Mutating a nanobody against a DUF2283 domain-containing protein

Target, a DUF2283 domain-containing protein (possibly a single domain of it): MKLKEETVIPKLIVVYDDGYAIHTTTFQDTSIDTALDGETVENGERIAFYMLNEDMTMTLLWRNGEMVG

Starting nanobody (VHH): QVQLQESGGGLVQPGGSLRLSCAASGLIFGDYVLGWFRQAPGKEREFVAMIILSIDSTDYADSVKGRFTISRDNGKNTVYLQMDSLKPEDTAVYYCAALDLSRPTVLGPEDLNSWGQGTQVTVSS

Predicted starting complex, target first:
Amino acid sequence: MKLKEETVIPKLIVVYDDGYAIHTTTFQDTSIDTALDGETVENGERIAFYMLNEDMTMTLLWRNGEMVG
Amino acid sequence: QVQLQESGGGLVQPGGSLRLSCAASGLIFGDYVLGWFRQAPGKEREFVAMIILSIDSTDYADSVKGRFTISRDNGKNTVYLQMDSLKPEDTAVYYCAALDLSRPTVLGPEDLNSWGQGTQVTVSS
């Protein structure tokens, strides 16, 4: 089952490339479409989004422009 | 490479308190989640609490909210679980776990968790 880009994710992990290095950052209660608009990530090309699950696993949600499903 | 050492378990009466510690080493560069799980005899291992170290964001299982508090040392990678108002159903082996958030993969993080050896908590009269 797929999540939508507008679904609010309690713990969203963002992987981005600022032109020099690959970075990760974590946001609370943020959707993928908000993170894609750059309002929650300061710099760089978004590469992938994960959610942090309550069992301490991560689920890939979005990669290279597409929701994962 | 990440190594976790739990301590602080023991026998305590109902209504009592214990504080578990998890000393983490090998956390070099990156962002980590540290957390606690528990497993009672004959039951599946269950999530108890976690903390995202970079932002001090915490989360708890519903069964422990208001009674347990996860915290960390300033400047160190030691995480604590303060357990208050203990009940017999809290009896379990408690495990510390670590997840490296900075190492995502194409298929997702298949096995980024590291586990400690466990510490026994027994709540009994």
């Amino acid at each position: 089952m797929k999540l939508k880009e507008e679904t609010v994710i309690p713990k969203l992990i963002v992987v981005y490339d600022d032109g020099y290095a690959i970075h990760t950052t974590t946001f609370q209660d943020t959707s993928i479409d908000t993170a894609l608009d750059g309002e929650t990530v300061e710099n760089g090309e978004r590469i992938a989004f994960y959610m942090l699950n309550e069992d301490m696993t991560m689920t890939l949600l979005w990669r290279n422009g597409e929701m994962v499903g | 490479q990440v190594q976790l050492q739990e301590s602080g378990g023991g026998l305590v009466q109902p209504g009592g308190s214990l504080r578990l510690s998890c000393a983490a080493s090998g956390l070099i560069f990156g962002d980590y989640v540290l957390g606690w799980f528990r497993q009672a005899p004959g039951k599946e291992r269950e999530f108890v609490a976690m903390i995202i170290l970079s932002i001090d964001s915490t989360d708890y299982a519903d069964s422990v909210k208001g009674r347990f508090t996860i915290s960390r040392d300033n400047g160190k990678n030691t995480v604590y679980l303060q357990m208050d108002s203990l009940k017999p159903e809290d009896t379990a082996v408690y495990y510390c776990a670590a997840l490296d958030l900075s190492r995502p993969t194409v298929l997702g993080p298949e096995d980024l968790n590291s586990w400690g050896q466990g510490t026994q908590v027994t709540v009994s009269s």

Residues were numbered sequentially along each chain, not by an antibody scheme. Every structure and every effect on binding below was computed, and none was measured.

The site lay mostly on the target's strands, where Ile13, Val15, Tyr50, Leu52, Met56 and Met58 offered a largely hydrophobic surface, accompanied by the polar Lys11, Gln28 and Glu54. The starting nanobody met it with all three CDR loops and with framework residues Phe37 and Phe47. Each candidate was made from the current lead, meaning the best design up to that point.

1. The first candidate carried I55V in CDR2, where Ile55 had rested against the target's Gln28. Relative to the starting design, I55V made the nanobody a poorer predicted binder, and it was dropped. No reliable bound arrangement emerged. Valine is one carbon shorter, so the extra reach of isoleucine may have mattered.

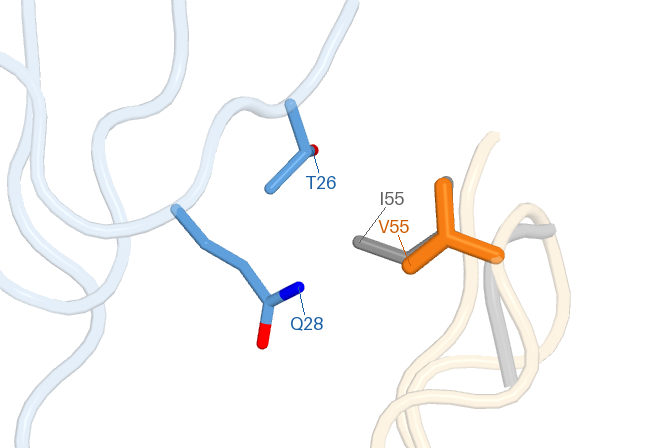
I55V overlaid on the earlier pose near target Thr26 and Gln28, with the old side chain gray, the new one orange and target residues blue. In every panel, a dashed line is a polar contact in that particular model; a bond that most other predictions lack is treated as absent in the text.

2. A97W, L101V and P109F changed CDR3. Ala97 had grazed target Met56, Leu101 had packed against target Ile13 and Met58, and Pro109 had made no lasting contact. As I read the prediction, the trio was a loss for binding, and it was set aside. The nanobody could not be placed with confidence. Crowding by tryptophan or lost packing at 101 could each have contributed.

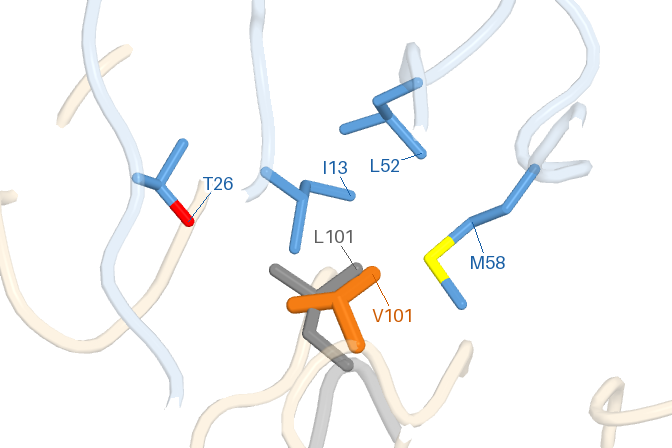
L101V overlaid on the earlier pose, with target Ile13, Thr26, Leu52 and Met58.

3. L99M replaced a CDR3 leucine that lay against target Met56 and Met58. The mutation was predicted to be neutral for binding, so Leu99 stayed. Met99 touched the same two methionines, and binder Ser57 gained packing against target Gln28. One sizeable hydrophobic side chain apparently stood in for the other.

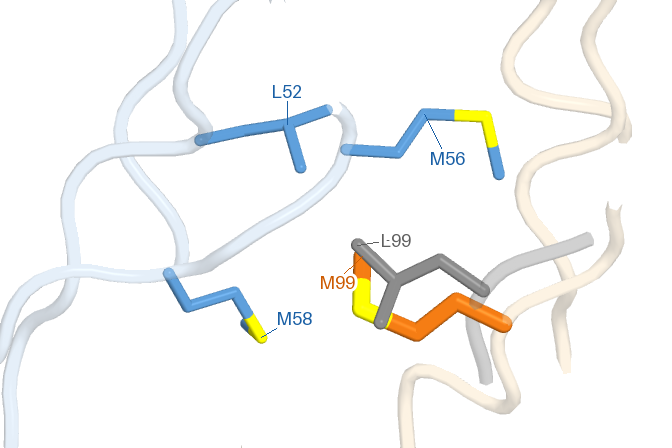
L99M beside target Leu52, Met56 and Met58.

4. The binder was altered by M50K in CDR2, where Met50 had contacted target Lys11, Leu52, Glu54 and Met56. Its modelled grip stayed about as it was, and Met50 was retained. Lys50 packed against Glu54 and Met56 and hydrogen-bonded to the Glu54 backbone. The backbone of binder Val106 gained a hydrogen bond to target Arg63, while binder Ser57 lost its bonds to target Lys11 and Gln28. The gains and losses may have cancelled.

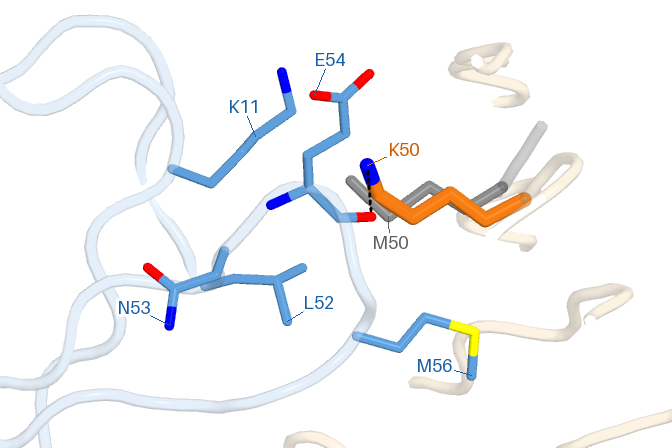
M50K among target Lys11, Leu52, Asn53, Glu54 and Met56.

5. G35F in CDR1 came with L101Q and S102Q in CDR3. Gly35 and Ser102 had only brushed target Met56 and Thr24, respectively, while Leu101 sat on target Ile13 and Met58. Relative to the current lead, the set gave a poorer predicted binder and was discarded. Its placement was uncertain. Phenylalanine may have lacked room, or polar glutamine may have suited the hydrophobic partners of position 101 badly.

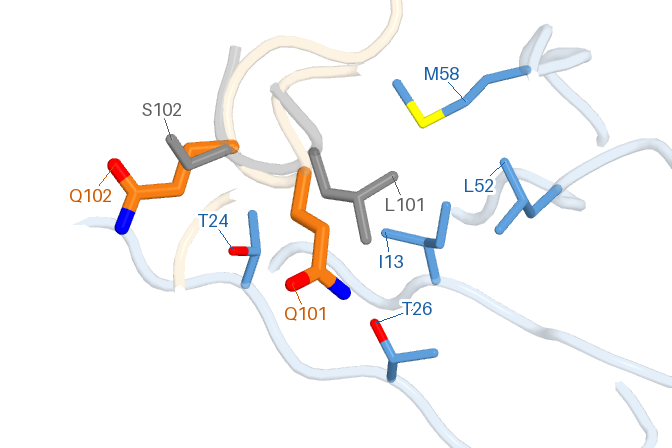
L101Q and S102Q overlaid on the earlier pose, with target Ile13, Thr24, Thr26, Leu52 and Met58.

6. P104V, G108E and N113Y all fell in CDR3. Pro104 had packed against target Val15 and Tyr50, whereas Gly108 and Asn113 had no regular partner on the target. The way I saw it, this was a large predicted gain for binding, and the candidate became the current lead.

Val104 lay against target Tyr50 and Met58 and hydrogen-bonded to Tyr50 through its own backbone, possibly using the amide hydrogen that proline lacks. Tyr113 hydrogen-bonded to the backbone of target Met56, and Glu108 made no consistent contact. Binder Phe47 and Thr105 gained packing against target Met56 and Val15, respectively, while binder Met50 left target Lys11. Positions 104 and 113 looked the likeliest contributors, though this candidate could not separate them.

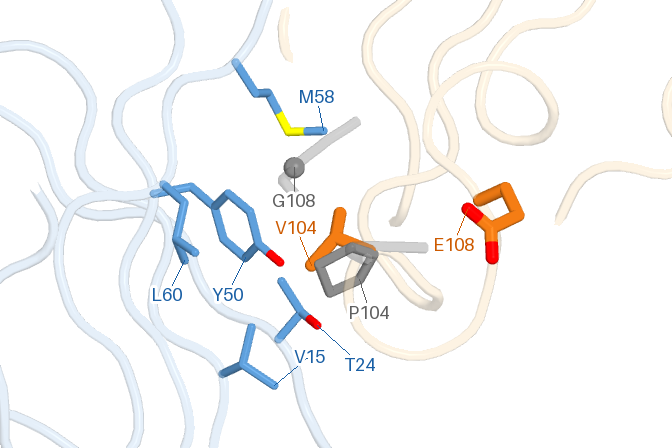
P104V and G108E with target Val15, Thr24, Tyr50, Met58 and Leu60.

7. The next candidate combined V33H, L101V and Y113S. Val33 in CDR1 had touched target Met56, and Tyr113 had bonded to that residue's backbone. Leu101 had rested on target Ile13, with its backbone hydrogen-bonded to target Thr24. The combination was computed to be strongly unfavorable for binding and was not kept. No dependable pose was found. Disturbing three contacting residues at once probably cost too much nonpolar packing and hydrogen bonding.

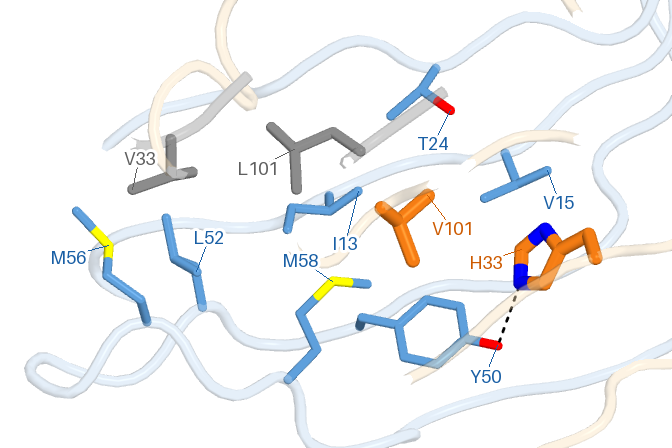
L101V and V33H with target Ile13, Val15, Thr24, Tyr50, Leu52, Met56 and Met58.

8. The binder was altered by L112I, at a CDR3 leucine that only skimmed target Met58. Its predicted grip was thereby loosened, and Leu112 stayed. Ile112 skimmed Met58 too, and binder Val33 gained contact with target Leu52, so the contacts did not explain the result.

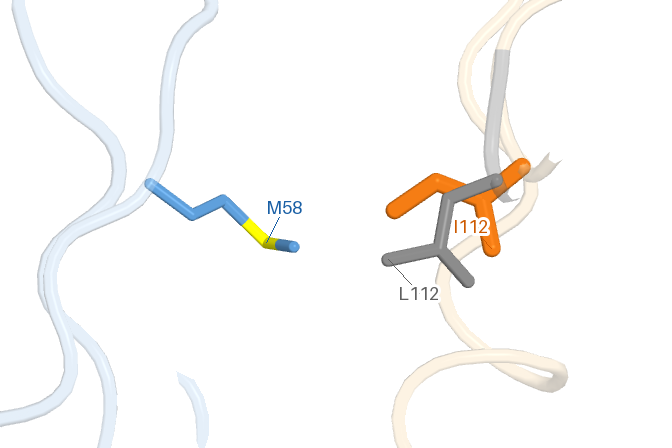
L112I next to target Met58.

9. Y113I removed the tyrosine that hydrogen-bonded to the backbone of target Met56. Relative to the current lead, it made the nanobody a poorer binder in the prediction and was dropped. Ile113 packed against Met56 without the bond. Binder Ala97 also reached Met56 and Val33 reached target Leu52, while binder Phe47 lost Met56. Hydrophobic contact alone apparently could not replace what the tyrosine ring and hydroxyl supplied.

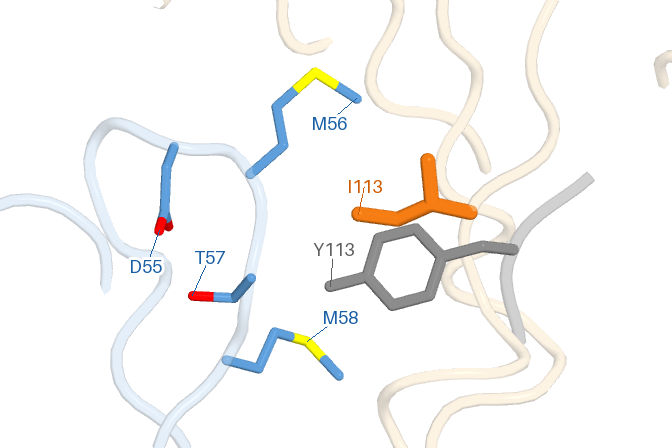
Y113I beside target Asp55, Met56, Thr57 and Met58.

10. D31N, I52T and V106E placed one mutation in each CDR. Only Ile52 had been in steady contact, against target Lys11 and Leu52. To my eye, the three were a gain for predicted binding, and all passed into the current lead. Asn31 hydrogen-bonded to target Thr26, while the smaller Thr52 just grazed Lys11, Thr26 and Leu52. Glu106 found no stable partner. Binder Ile55 gained packing against Lys11, and Tyr113 against target Met56. The new bond and a slight reseating may have outweighed the packing lost at 52.

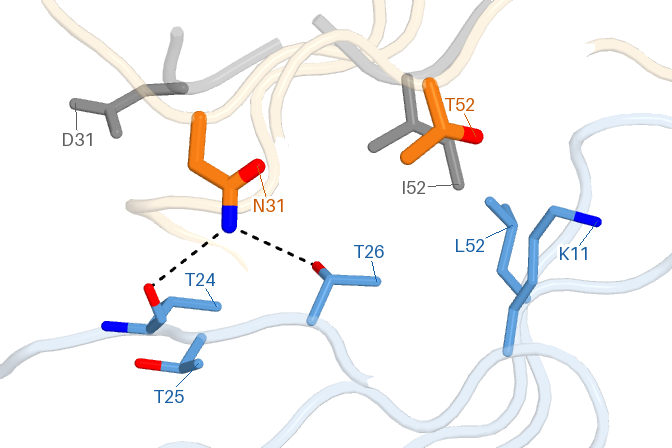
I52T and D31N with target Lys11, Thr24, Thr25, Thr26 and Leu52.

11. N31D and T52I reversed two of those mutations and were joined by Y113D. Asn31 had bonded to target Thr26, Thr52 had made only glancing contacts, and Tyr113 had both packed against and bonded to target Met56. The set was predicted to be highly unfavorable for binding and was rejected. Ile52 regained target Lys11 and Leu52, but Asp31 scarcely reached Thr26 and Asp113 held no contact. Binder Phe47 lost Met56, and Ile55 lost target Lys11 and Gln28. Since Asp31 and Ile52 had served in an earlier lead, I mainly suspected the loss of tyrosine.

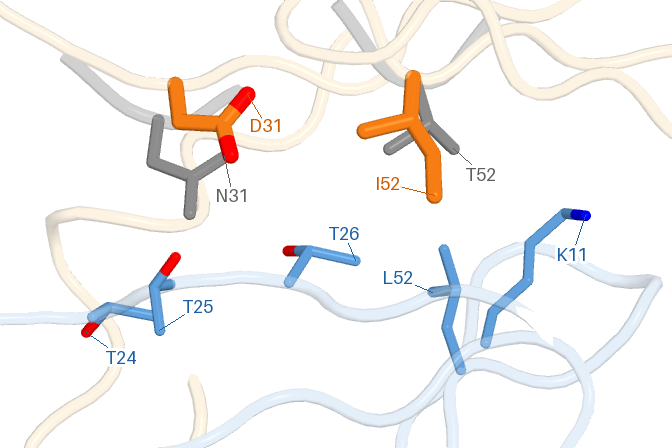
T52I and N31D with target Lys11, Thr24, Thr25, Thr26 and Leu52.

12. The binder was altered by T105S in CDR3, where Thr105 had leaned on target Val15 and Tyr50. Its computed grip was essentially unchanged, and Thr105 remained. Serine only brushed those residues and target Ile22, suggesting that the threonine methyl contributed little.

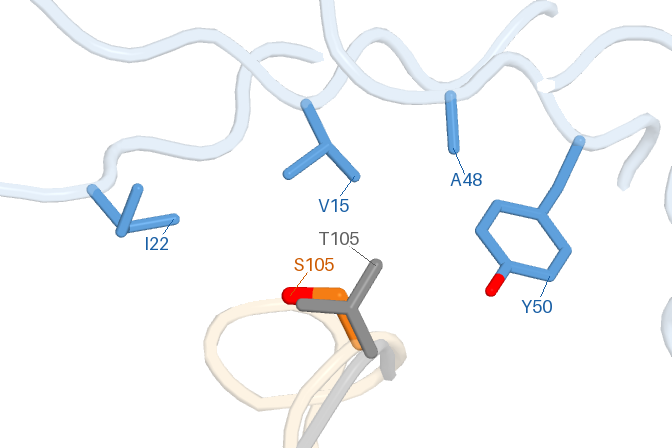
T105S near target Val15, Ile22, Ala48 and Tyr50.

13. G35M, V104W and Y113S came together. Gly35 had been in faint contact with target Met56, Val104 had engaged target Tyr50 and Met58, and Tyr113 had held Met56. Relative to the current lead, the mutations made a far poorer predicted binder and were abandoned. The complex could not be modelled confidently. Added bulk at 35 or 104 may have obstructed the fit, and serine was probably too short to do the tyrosine's work.

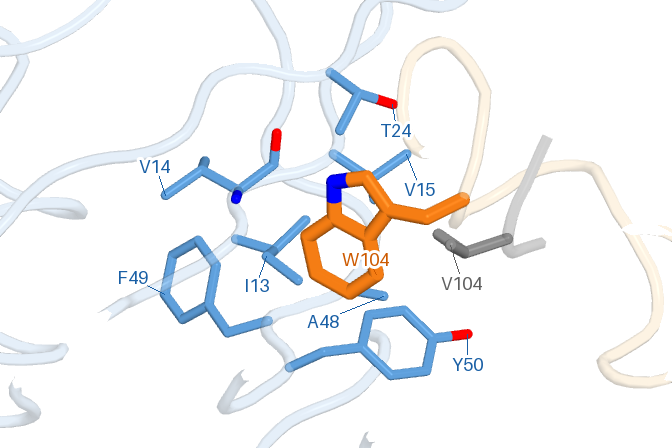
V104W overlaid on the earlier pose, with target residues including Ile13, Val15, Thr24 and Tyr50.

14. L99G removed the side chain lying against target Met56 and Met58. As I saw it, this was a large loss for modelled binding, and Leu99 was kept. Gly99 made no lasting contact. Binder Leu101 and Leu112 now packed against Met58, and the Leu101 backbone lost its bond to target Thor24. Given that methionine had been tolerated, position 99 seemed to need hydrophobic bulk, although glycine may also have made the loop more flexible.

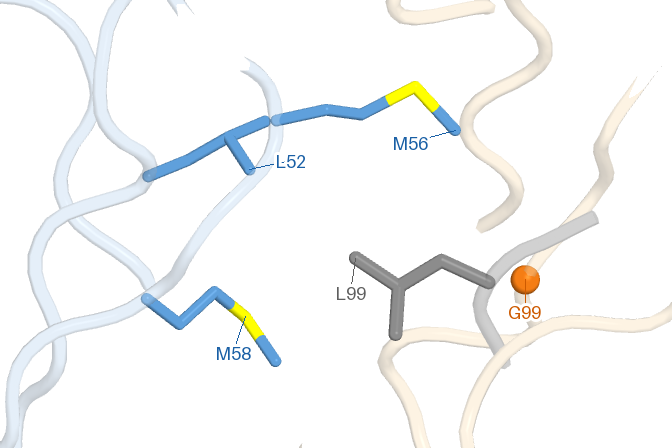
L99G beside target Leu52, Met56 and Met58.

15. This candidate carried N31D, S54N and S102P. Asn31 had hydrogen-bonded to target Thr26, Ser54 in CDR2 had grazed the same residue, and Ser102 had grazed target Thr24. The mutations were unfavorable for predicted binding and were not carried forward.

Asp31 formed hydrogen bonds along target Thr24, Thr25 and Thr26, Asn54 bonded to the Thr26 backbone, and Pro102 had no steady partner. Binder Thr52, Leu101 and Leu112 gained some packing. However, Leu99 lost target Met56, Ile55 lost target Lys11, and the Leu101 backbone lost its bond to Thr24. The new polar contacts may have come at the expense of more valuable ones.

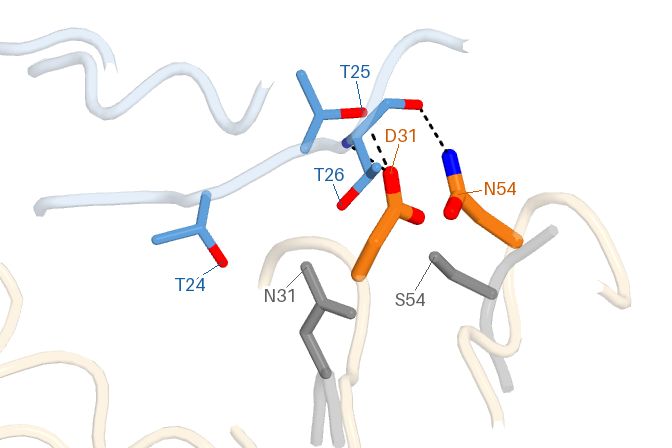
N31D and S54N along target Thr24, Thr25 and Thr26.

16. The binder was altered by V33Y, M50L and L112F. Val33 and Met50 had both covered target Leu52 and Met56, Met50 had also met target Glu54, and Leu112 had skimmed target Met58. The expected grip was greatly loosened, and the current lead stood. With no trustworthy pose to inspect, I could only suppose that the new aromatic rings crowded the interface.

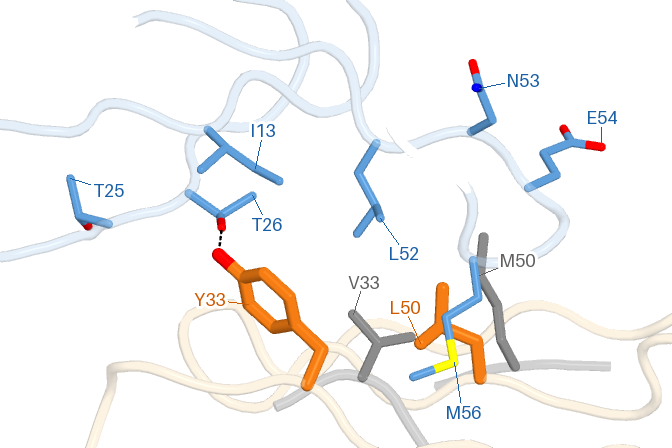
M50L and V33Y with target residues including Ile13, Thr26, Leu52, Glu54 and Met56.

17. N31G was combined with S57P and D59W in CDR2. Asn31 had bonded to target Thr26, and Ser57 had lightly touched target Lys11 and Gln28. Asp59 had formed a salt bridge with Lys11 while sitting near the like-charged target Glu54. Relative to the current lead, the candidate was a much poorer predicted binder and was dropped. Trp59 spread over target Pro10, Lys11, Leu52, Asn53 and Glu54, but Gly31 and Pro57 held no contacts. Binder Ile55 lost Lys11 and Thr26, and Thr105 lost target Tyr50. The bulky ring or the rigid proline may have displaced CDR2.

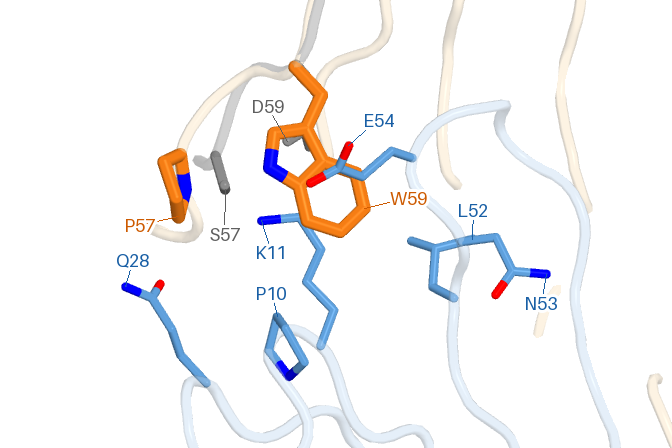
D59W and S57P with target Pro10, Lys11, Gln28, Leu52, Asn53 and Glu54.

18. D59G alone removed the same aspartate from beside target Lys11 and Glu54. The way I read the prediction, it was a non-event for binding, and Asp59 stayed. Gly59 did not engage the target, and binder Ile55 lost target Thr26. Giving up the attraction to Lys11 was perhaps offset by relief from the repulsion of Glu54.

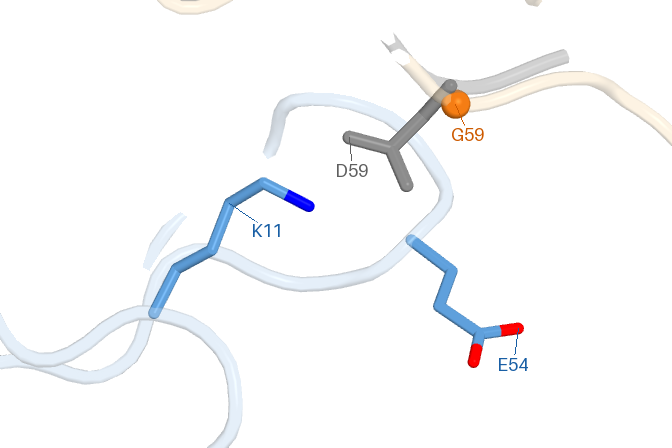
D59G near target Lys11 and Glu54.

19. G30D changed a CDR1 glycine that had no regular contact with the target. The mutation was predicted to be favorable for binding and was kept. Asp30 had no regular contact either, leaving the gain unexplained. One possibility was that replacing a flexible glycine steadied the loop next to Asn31.

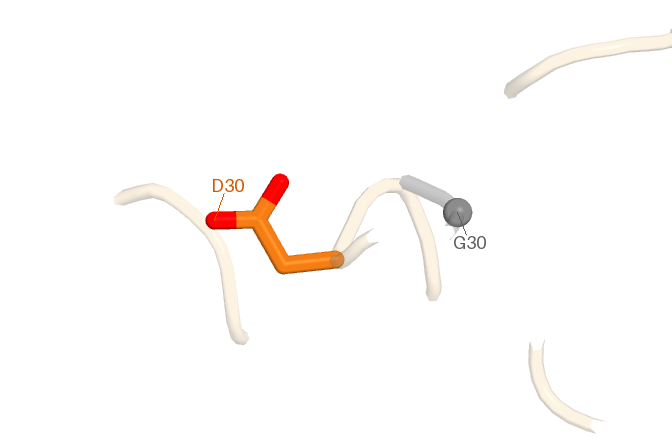
G30D, with no target residue close enough to be drawn.

Candidate 19 was the best design overall, with far better predicted binding than the start and a confidently modelled interface. It carried G30D, D31N, I52T, P104V, V106E, G108E and N113Y.

Final sequence: QVQLQESGGGLVQPGGSLRLSCAASGLIFDNYVLGWFRQAPGKEREFVAMITLSIDSTDYADSVKGRFTISRDNGKNTVYLQMDSLKPEDTAVYYCAALDLSRVTELEPEDLYSWGQGTQVTVSS

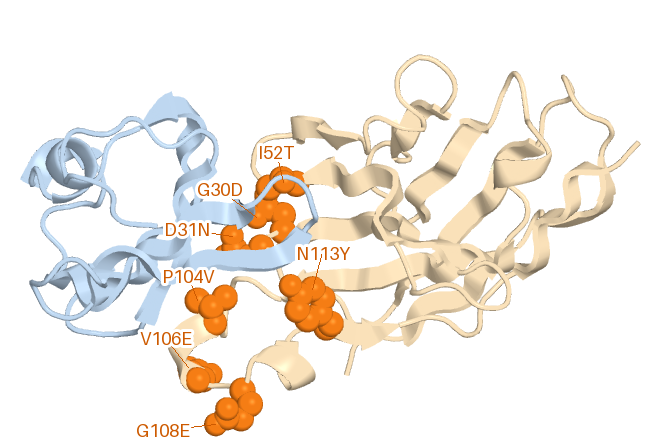
The whole final complex, with the target pale blue, the binder pale orange and the side chains that differ from the start as orange spheres.

The predictions favored a binder that covered the target's Leu52, Met56 and Met58 with hydrophobic side chains and added hydrogen bonds around them. Single mutations gave the clearest guidance: leucine or methionine at binder position 99, tyrosine over isoleucine at 113 against target Met56, and isoleucine over valine at 55 against target Gln28. Leucine over isoleucine at 112 and aspartate over glycine at 30 were also preferred, for reasons the contacts did not show.

Binder Val33, Phe37, Phe47 and Met50 completed the cover over target Met56, while Leu101 rested on target Ile13 and Val104 on target Tyr50 and Met58. Binder Asn31 ended up hydrogen-bonded to the backbone of target Thr24. Support for Asn31, Val33, Leu101 and Val104 came only from grouped mutations, and the two phenylalanines were never varied. Lysine at 50, glycine at 59 and serine at 105 were each tolerated.

The predictions disfavored stripping the side chain from 99 and every replacement tried for Tyr113. They also went against combinations that shortened Leu101 or made it polar, or that put bulky residues at 33, 35, 97 or 104. Extra contacts elsewhere did not pay when the established hydrophobic packing was lost along the way.